Q: The target is a translation initiation factor, or possibly one domain of it: MKKKLISGFPSDIKESIELIEREAQKIVVTTEKRSYGKTVTLISGIEEEVAKGVLKNLKKKLGCGGTYKNGAIELQGDHRDKIKKILVEEGFKEENIEVE

The starting antibody Fv, numbered sequentially along each chain, is: VH: EVQLQESGPSLVKPSQTLSLTCSVTGDSVTSRHWSWIRKFPGNKLEYMGYISFTGNTDYHPSLKSRISITRDTSKNQYYLQLNSVTTEDTATYYCARHSLEYWGQGTSVTVSS VL: DIVLTQSPATLSVTPGDSVSLSCRASQSVSSYLHWYQQKSHESPRLLIKYASTLMSGIPSRFSGSGSGTDFTLSINSVETEDFGMYFCQQKKDTIYTFGGGTKLEIK

Structure prediction before any mutation:
């Protein structure tokens, strides 16, 4: 596959993810119990400028609500069984994703 | 490399509060969830609860009335407090990262008069 | 609570034997099931995560299988270093539970 050689900023979300993979060490997927027994899925390790696009895609593919706060993507429900696959499809390297 | 080390008393009297510290190196207490686990005589393991990277907690239902897990981000430590202990709280106590891949060495605590 | 029942409680074998350890859950845990080894005076060591994923540095003679409620840890050709306690642990819930353990001992 031919690489882009144009200088400047990334032209799509995949190029932004490649930049994050170079700089970020680890993406962590975990769950947390919230009020009234509700579970959320938390994804940390993605820079805020890229996380907005990743969040939009996750909400679409998972059919759930979500937001970005406290340095993490937060999704309604327990999505641990699906998150790694979706992130890899986005361009994140599997070895950099830890599901807890 | 992630390392965890428990510290605290080895002997606590009944009705007192057990207080333990976990010192973390190689990772941040604000980047992960952090857990406390104990092993009773007879090799039974019990997950006690966790503190999340956002500071929220959840606890084993049987312990909810007397357990507290807190943290100090400036010291990179998190803590266990267990109130009103009885001899049935005698165990080896472990701190661990939430994935349970990284464990401390464990600290033996005896509850006795 | 999700109860995990391990069998047998004790398994006595000769080095070189192949063995299977069972863990059964009281309700489905999907694939959210981990296996640990604990030797005397040591902390638990994670062997298998998510039912079947072997941890780095764990010998390939260990393998895991199952989903839902029935899980198996297999050891092909047990070595002397493998004797000790084995625990399963579910993480379907945010408050984990452990099985009662299987003691693997030399015959």
């Amino acid at each position: 596959m031919k690489k882009k050689l144009i200088s400047g900023f990334p032209s799509d979300i995949k190029e932004s993810i490649e930049l994050i993979e170079r700089e970020a060490q680890k993406i962590v997927v975990t769950t947390e119990k919230r009020s009234y027994g509700k579970t959320v899925t938390l994804i940390s390790g993605i820079e805020e400028e890229v996380a907005k696009g990743v969040l939009k895609n996750l909400k679409k593919k998972l059919g759930c609500g979500g937001t970005y706060k406290n340095g993490a993507i937060e999704l309604q429900g327990d999505h641990r069984d699906k998150i790694k696959k979706i992130l890899v499809e986005e361009g994140f390297k599997e070895e950099n994703i830890e599901v807890e | 490399e992630v390392q965890l080390q428990e510290s605290g008393p080895s002997l606590v009297k009944p009705s007192q509060t057990l207080s333990l510290t976990c010192s973390v190196t190689g990772d941040s207490v604000t980047s992960r969830h952090w857990s406390w686990i104990r092993k009773f005589p007879g090799n039974k393991l019990e997950y006690m609860g966790y503190i999340s990277f956002t500071g929220n907690t959840d606890y084993h239902p049987s312990l909810k009335s007397r357990i507290s897990i807190t943290r100090d981000t400036s010291k990179n430590q998190y803590y266990l407090q267990l109130n009103s202990v009885t001899t049935e709280d005698t165990a080896t106590y472990y701190c661990a990262r939430h994935s349970l891949e990284y464990w401390g060495q464990g600290t033996s605590v005896t509850v006795s008069s | 609570d999700i109860v995990l029942t391990q069998s047998p409680a004790t398994l006595s074998v000769t080095p070189g034997d192949s063995v299977s350890l069972s863990c059964r859950a009281s309700q489905s845990v999907s694939s959210y099931l981990h296996w640990y080894q604990q030797k005397s005076h040591e902390s638990p060591r994670l062997l298998i995560k998510y039912a079947s994923t072997l941890m780095s540095g764990i010998p390939s003679r260990f393998s895991g299988s199952g989903s839902g409620t029935d899980f198996t840890l297999s050891i092909n050709s047990v070595e002397t270093e493998d004797f000790g306690m084995y625990f399963c642990q579910q993480k379907k819930d945010t408050i984990y539970t452990f099985g009662g353990g299987t003691k693997l001992e030399i015959k």

A: The structures and all effects on binding are a model's predictions, presumably reasonable guesses but not measurements.

Q: What does the first trial, heavy-chain E101K in CDR-H3, do?

A: Predicted binding is weaker, so E101 stays. The glutamate sits near the target's E98, and replacing it with lysine might seem to turn repulsion into attraction. But the lysine finds no lasting partner on the target, and the contacts do not explain the loss.

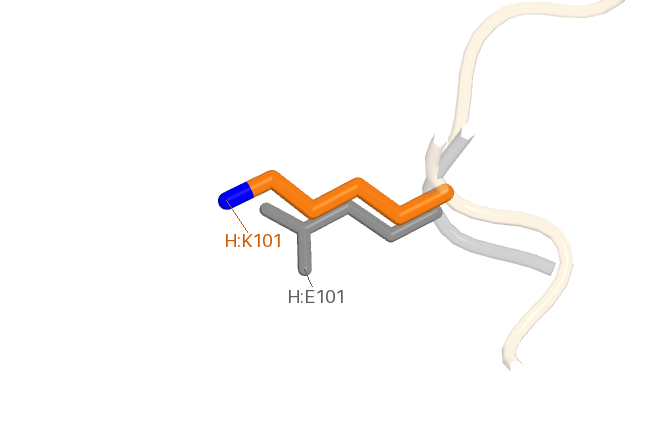
Heavy-chain E101K, with the old side chain in gray and the new one in orange; target residues, blue in these close-ups, are too distant to appear here. Only one of the repeated predictions is pictured each time, with dashes for its possible hydrogen bonds; some don't hold up in repeat predictions, and the text doesn't count them.

Q: What about light-chain K91R, in CDR-L3?

A: The modelled interaction gets stronger, and R91 joins the baseline, the best design so far. Both residues hydrogen-bond through their backbone to the target's R80. The lysine also holds its positive charge close to R80, whereas the arginine, though equally charged, avoids that encounter, which may explain the gain. Position 91 gives up a hydrogen bond to the backbone of the target's E100, but light-chain Y50 picks one up.

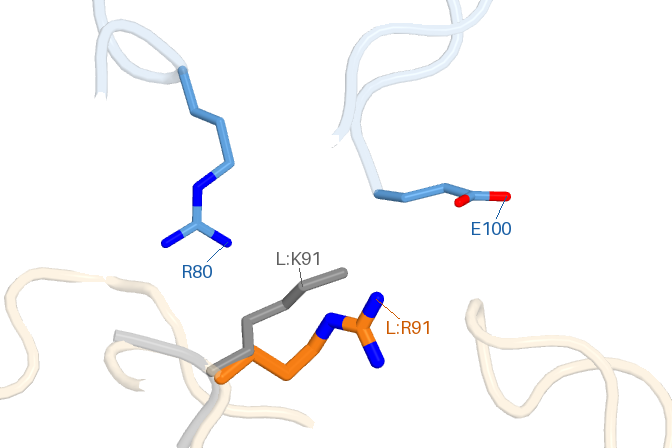
Light-chain K91R with the target's R80 and E100.

Q: How does light-chain Y96G, in the same loop, fare?

A: The design is more likely to bind, by the model, and G96 is carried forward. Neither residue keeps in contact with the target, so any effect is presumably indirect. Removing the ring may give nearby loops room to settle, but the contacts cannot confirm that.

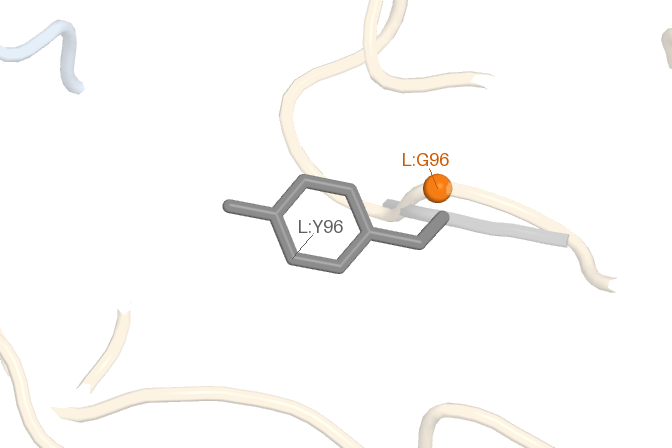
Light-chain Y96G, with no target residue near enough to draw.

Q: What happens with light-chain Y50W, in CDR-L2?

A: Predicted binding is stronger, and the baseline takes W50. The tyrosine rests against the target's V99 and hydrogen-bonds to the backbone of E100. Tryptophan gives up that bond but lies against both residues. Its broader ring probably covers this end of the target chain well enough to outweigh the lost bond.

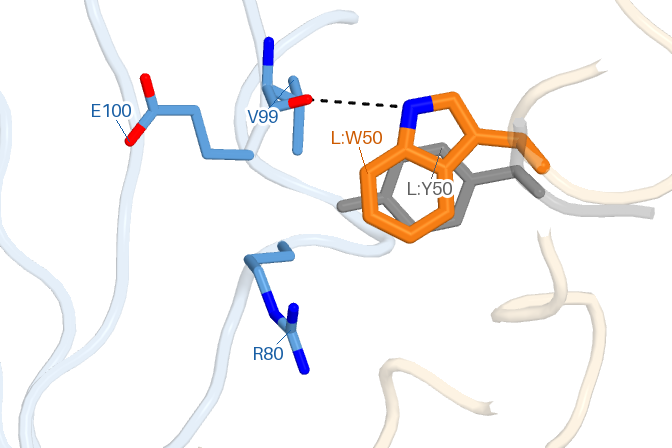
Light-chain Y50W with the target's R80, V99 and E100.

Q: And light-chain S52T, further along that loop?

A: Predicted binding is about the same, so S52 remains. Neither side chain engages the target, and the added methyl group apparently has nothing to offer there.

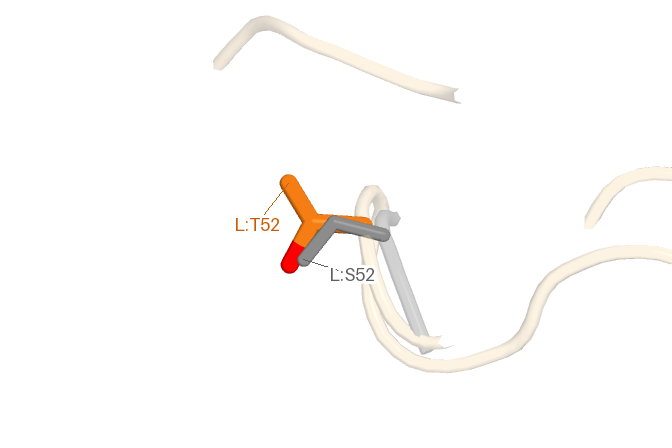
Light-chain S52T, with no target residue within drawing range.

Q: What comes of light-chain T94R, in CDR-L3?

A: The modelled interaction gets much weaker, and the substitution is dropped. The compact threonine fits against the target's T31, E32 and K33. Arginine loses touch with T31 and reaches out to hydrogen-bond with T39 and the backbone of G37, while placing its positive charge near K33.

The surroundings shift too. Heavy-chain D58 gains a salt bridge to the target's K33, but heavy-chain K64 comes near that same positive charge, and heavy-chain Y50 loses its bond to the K33 backbone. The long side chain seems to disturb the fit along this strand, with repulsion perhaps adding to the cost.

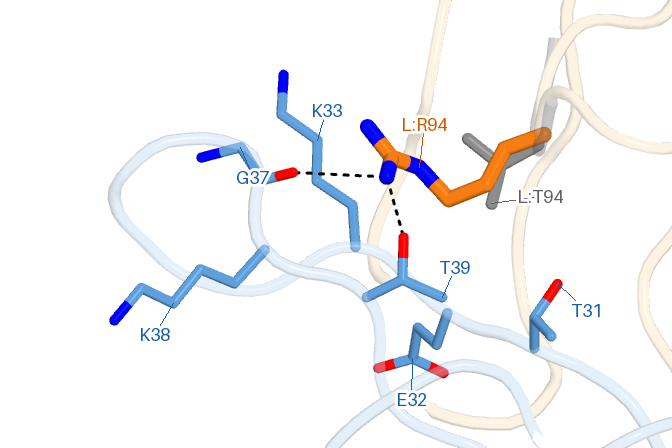
Light-chain T94R with the target's T31, E32, K33, G37, K38 and T39.

Q: What is the effect of heavy-chain N56D, in CDR-H2?

A: By the model, the design is far less likely to bind, so N56 is kept. Asparagine lies against the target's E32 and hydrogen-bonds to it. Aspartate has nearly the same shape, but lacks the amide donor and sets a negative charge beside the glutamate, the likely source of the damage. Heavy-chain T54 also loses its bond to E32, and farther away light-chain Y32 and K92 let go of the target's R80, suggesting that the whole pose shifts.

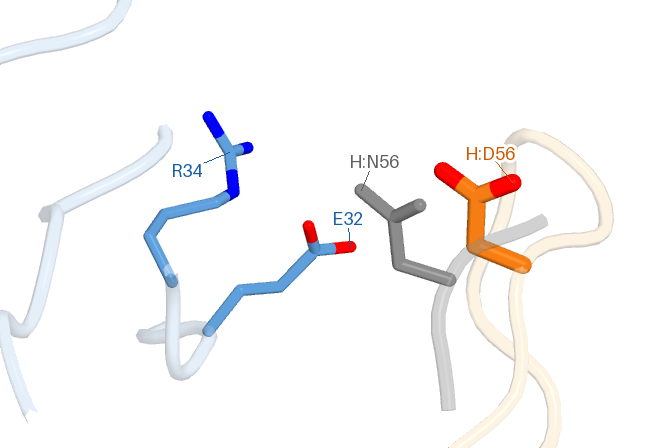
Heavy-chain N56D with the target's E32 and R34.

Q: How does heavy-chain H33F, in CDR-H1, turn out?

A: Predicted binding is much weaker, and H33 stays. Histidine sits against the target's T30 and hydrogen-bonds to the backbone of T31. Phenylalanine still touches T30 and reaches L42, but its ring cannot make that bond. Heavy-chain T54 loses its bond to the target's E32, and heavy-chain Y50 and D58 lose their contacts with K33. The histidine's polar ring probably helps align the neighboring residues along the strand.

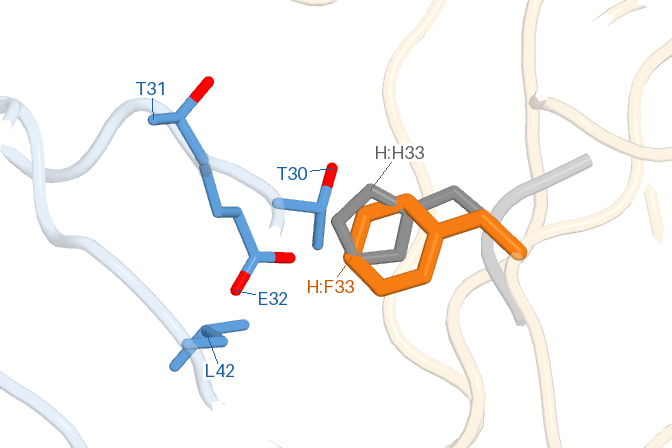
Heavy-chain H33F with the target's T30, T31, E32 and L42.

Q: Back at light-chain position 94, what does T94Y do?

A: The modelled interaction is far weaker, so the baseline keeps T94. Tyrosine stays against the target's E32 and K33 and extends to T39, hydrogen-bonding to its side chain and backbone. Like arginine, it abandons T31. Since tyrosine is uncharged, repulsion cannot account for both results; bulk and the loss of the close fit at T31 are the likelier shared cause.

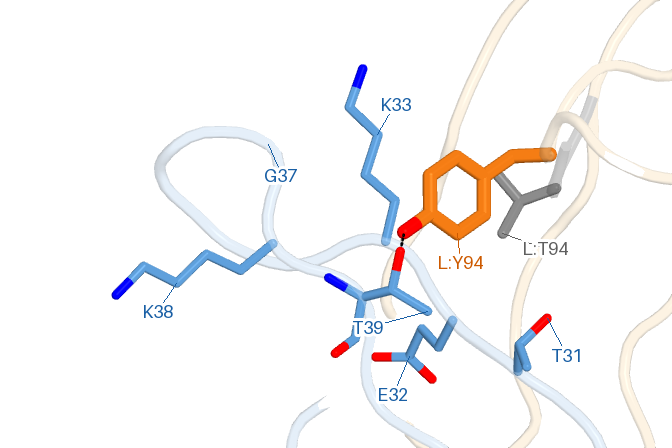
Light-chain T94Y with the target's T31, E32, K33, G37, K38 and T39.

Q: What about heavy-chain D58Y, in CDR-H2?

A: The design is much less likely to bind, by the model, and D58 is retained. Aspartate lies against the target's K33, a suitable neighbor for a small acidic residue. With tyrosine, the model cannot place the antibody reliably, so its contacts are unknown. Added bulk or lost charge could be responsible.

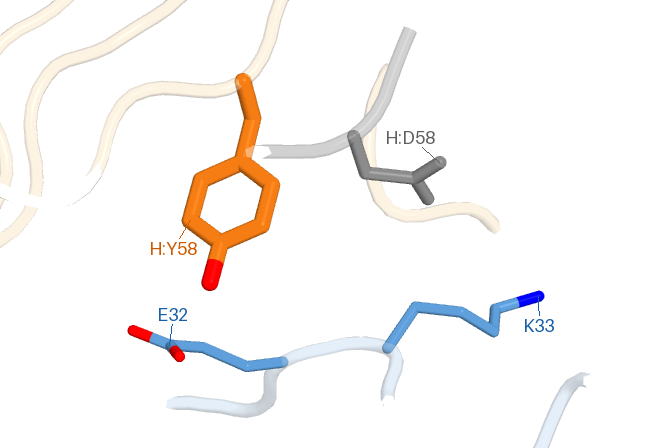
Heavy-chain D58Y with the target's E32 and K33.

Q: How does light-chain I95L, in CDR-L3, compare with the baseline?

A: The modelled interaction is essentially unchanged, and I95 stays. The two side chains are similar in size and hydrophobicity, and neither makes lasting contact with the target.

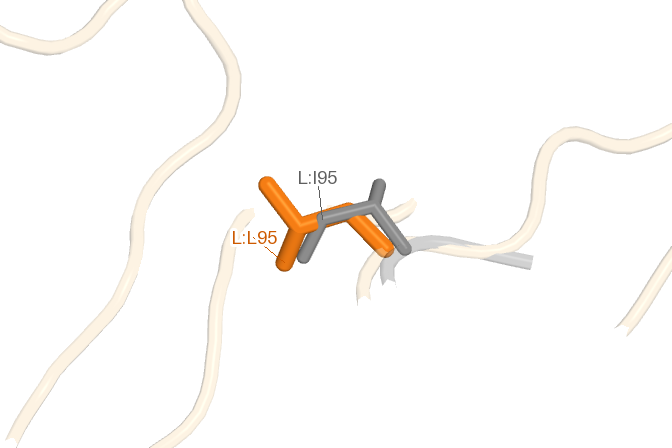
Light-chain I95L, with no target residue close enough to show.

Q: What follows from heavy-chain R32V, in CDR-H1?

A: Predicted binding is weaker, so the arginine remains. It lies against the target's V28 and forms salt bridges with E98 and E100. Valine preserves the V28 contact but offers the glutamates nothing, which suggests that the arginine's reach and positive charge are what count.

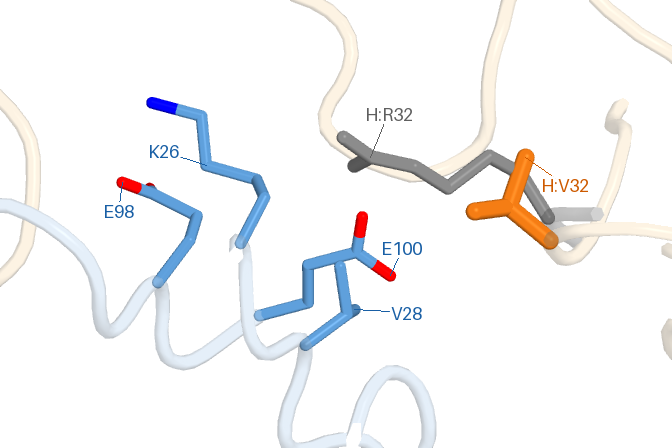
Heavy-chain R32V with the target's K26, V28, E98 and E100.

Q: And heavy-chain Y50L, in CDR-H2?

A: The design is about as likely to bind, by the model, and the baseline is unchanged. The tyrosine's hydrogen bond to the backbone of the target's K33 disappears, and leucine makes no stable contact in its place. Meanwhile, light-chain T94 trades its contact with the target's E32 for a hydrogen bond to T31. Either that compensates, or the tyrosine's bond contributes little.

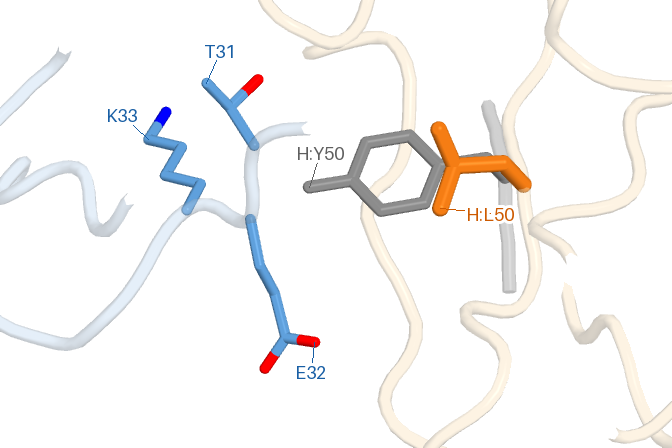
Heavy-chain Y50L with the target's T31, E32 and K33.

Q: What does light-chain S30G, in CDR-L1, do?

A: Predicted binding holds roughly level, and S30 is left in place. Neither serine nor glycine has a steady partner on the target, so removing the side chain appears to cost the interface nothing.

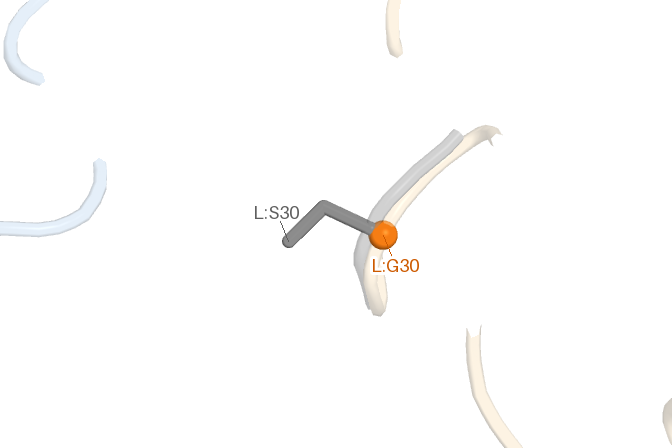
Light-chain S30G, with no target residue near enough to appear.

Q: What happens when heavy-chain Y50L and F53L, both in CDR-H2, are made together?

A: The modelled interaction gets stronger, and both enter the baseline. As before, L50 gives up the bond to the target's K33 backbone, and light-chain T94 leaves E32 and bonds to T31. At heavy-chain position 53, phenylalanine touches the target's L42 and A72, while leucine touches only L42.

Because Y50L alone makes little difference, the gain seems to need F53L, though whether it works alone or only in this pair is untested. The smaller hydrophobic side chain may sit more comfortably against the target's sheet, but the contacts do not establish why.

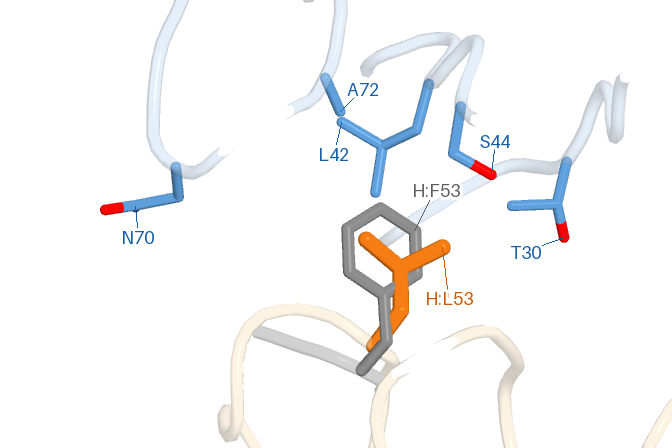
Heavy-chain F53L with the target's T30, L42, S44, N70 and A72.

Q: Which design is best overall?

A: The one carrying heavy-chain Y50L and F53L with light-chain Y50W, K91R and Y96G. Its predicted binding is far stronger than the starting design's, and the model is confident of its interface.

Its sequence is: VH: EVQLQESGPSLVKPSQTLSLTCSVTGDSVTSRHWSWIRKFPGNKLEYMGLISLTGNTDYHPSLKSRISITRDTSKNQYYLQLNSVTTEDTATYYCARHSLEYWGQGTSVTVSS VL: DIVLTQSPATLSVTPGDSVSLSCRASQSVSSYLHWYQQKSHESPRLLIKWASTLMSGIPSRFSGSGSGTDFTLSINSVETEDFGMYFCQQRKDTIGTFGGGTKLEIK

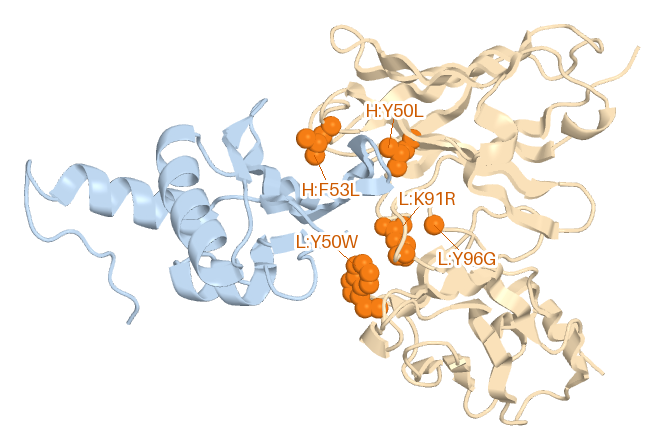
The whole final complex, with the target in pale blue, the binder in pale orange and side chains that differ from the start as orange spheres.

Q: What does this target want from a binder?

A: Along the target's strand from T30 to K33, the predictions favor compact polar residues. Heavy-chain H33 and light-chain T94 hydrogen-bond to T31, while heavy-chain S52, T54 and N56 surround E32 with neutral hydrogen-bond donors. Beside that strand, the target's L42 takes a modest hydrophobic side chain, heavy-chain L53, in the company of L50.

At the end of the target chain, the predictions favor a long positive side chain, heavy-chain R32, for E98 and E100, and a broad aromatic ring, light-chain W50, over V99 and E100. The target's R80 is held by light-chain Y32 and the backbones of light-chain R91 and K92. Arginine is preferred to lysine at light-chain 91, and glycine to tyrosine at light-chain 96.

The predictions argue against a negative charge beside the target's E32, bulky residues at light-chain 94, tyrosine at heavy-chain 58, and removing the polar ring of heavy-chain H33 or the charge of heavy-chain R32. They also favor keeping heavy-chain E101 over lysine, despite its acidic neighbor on the target.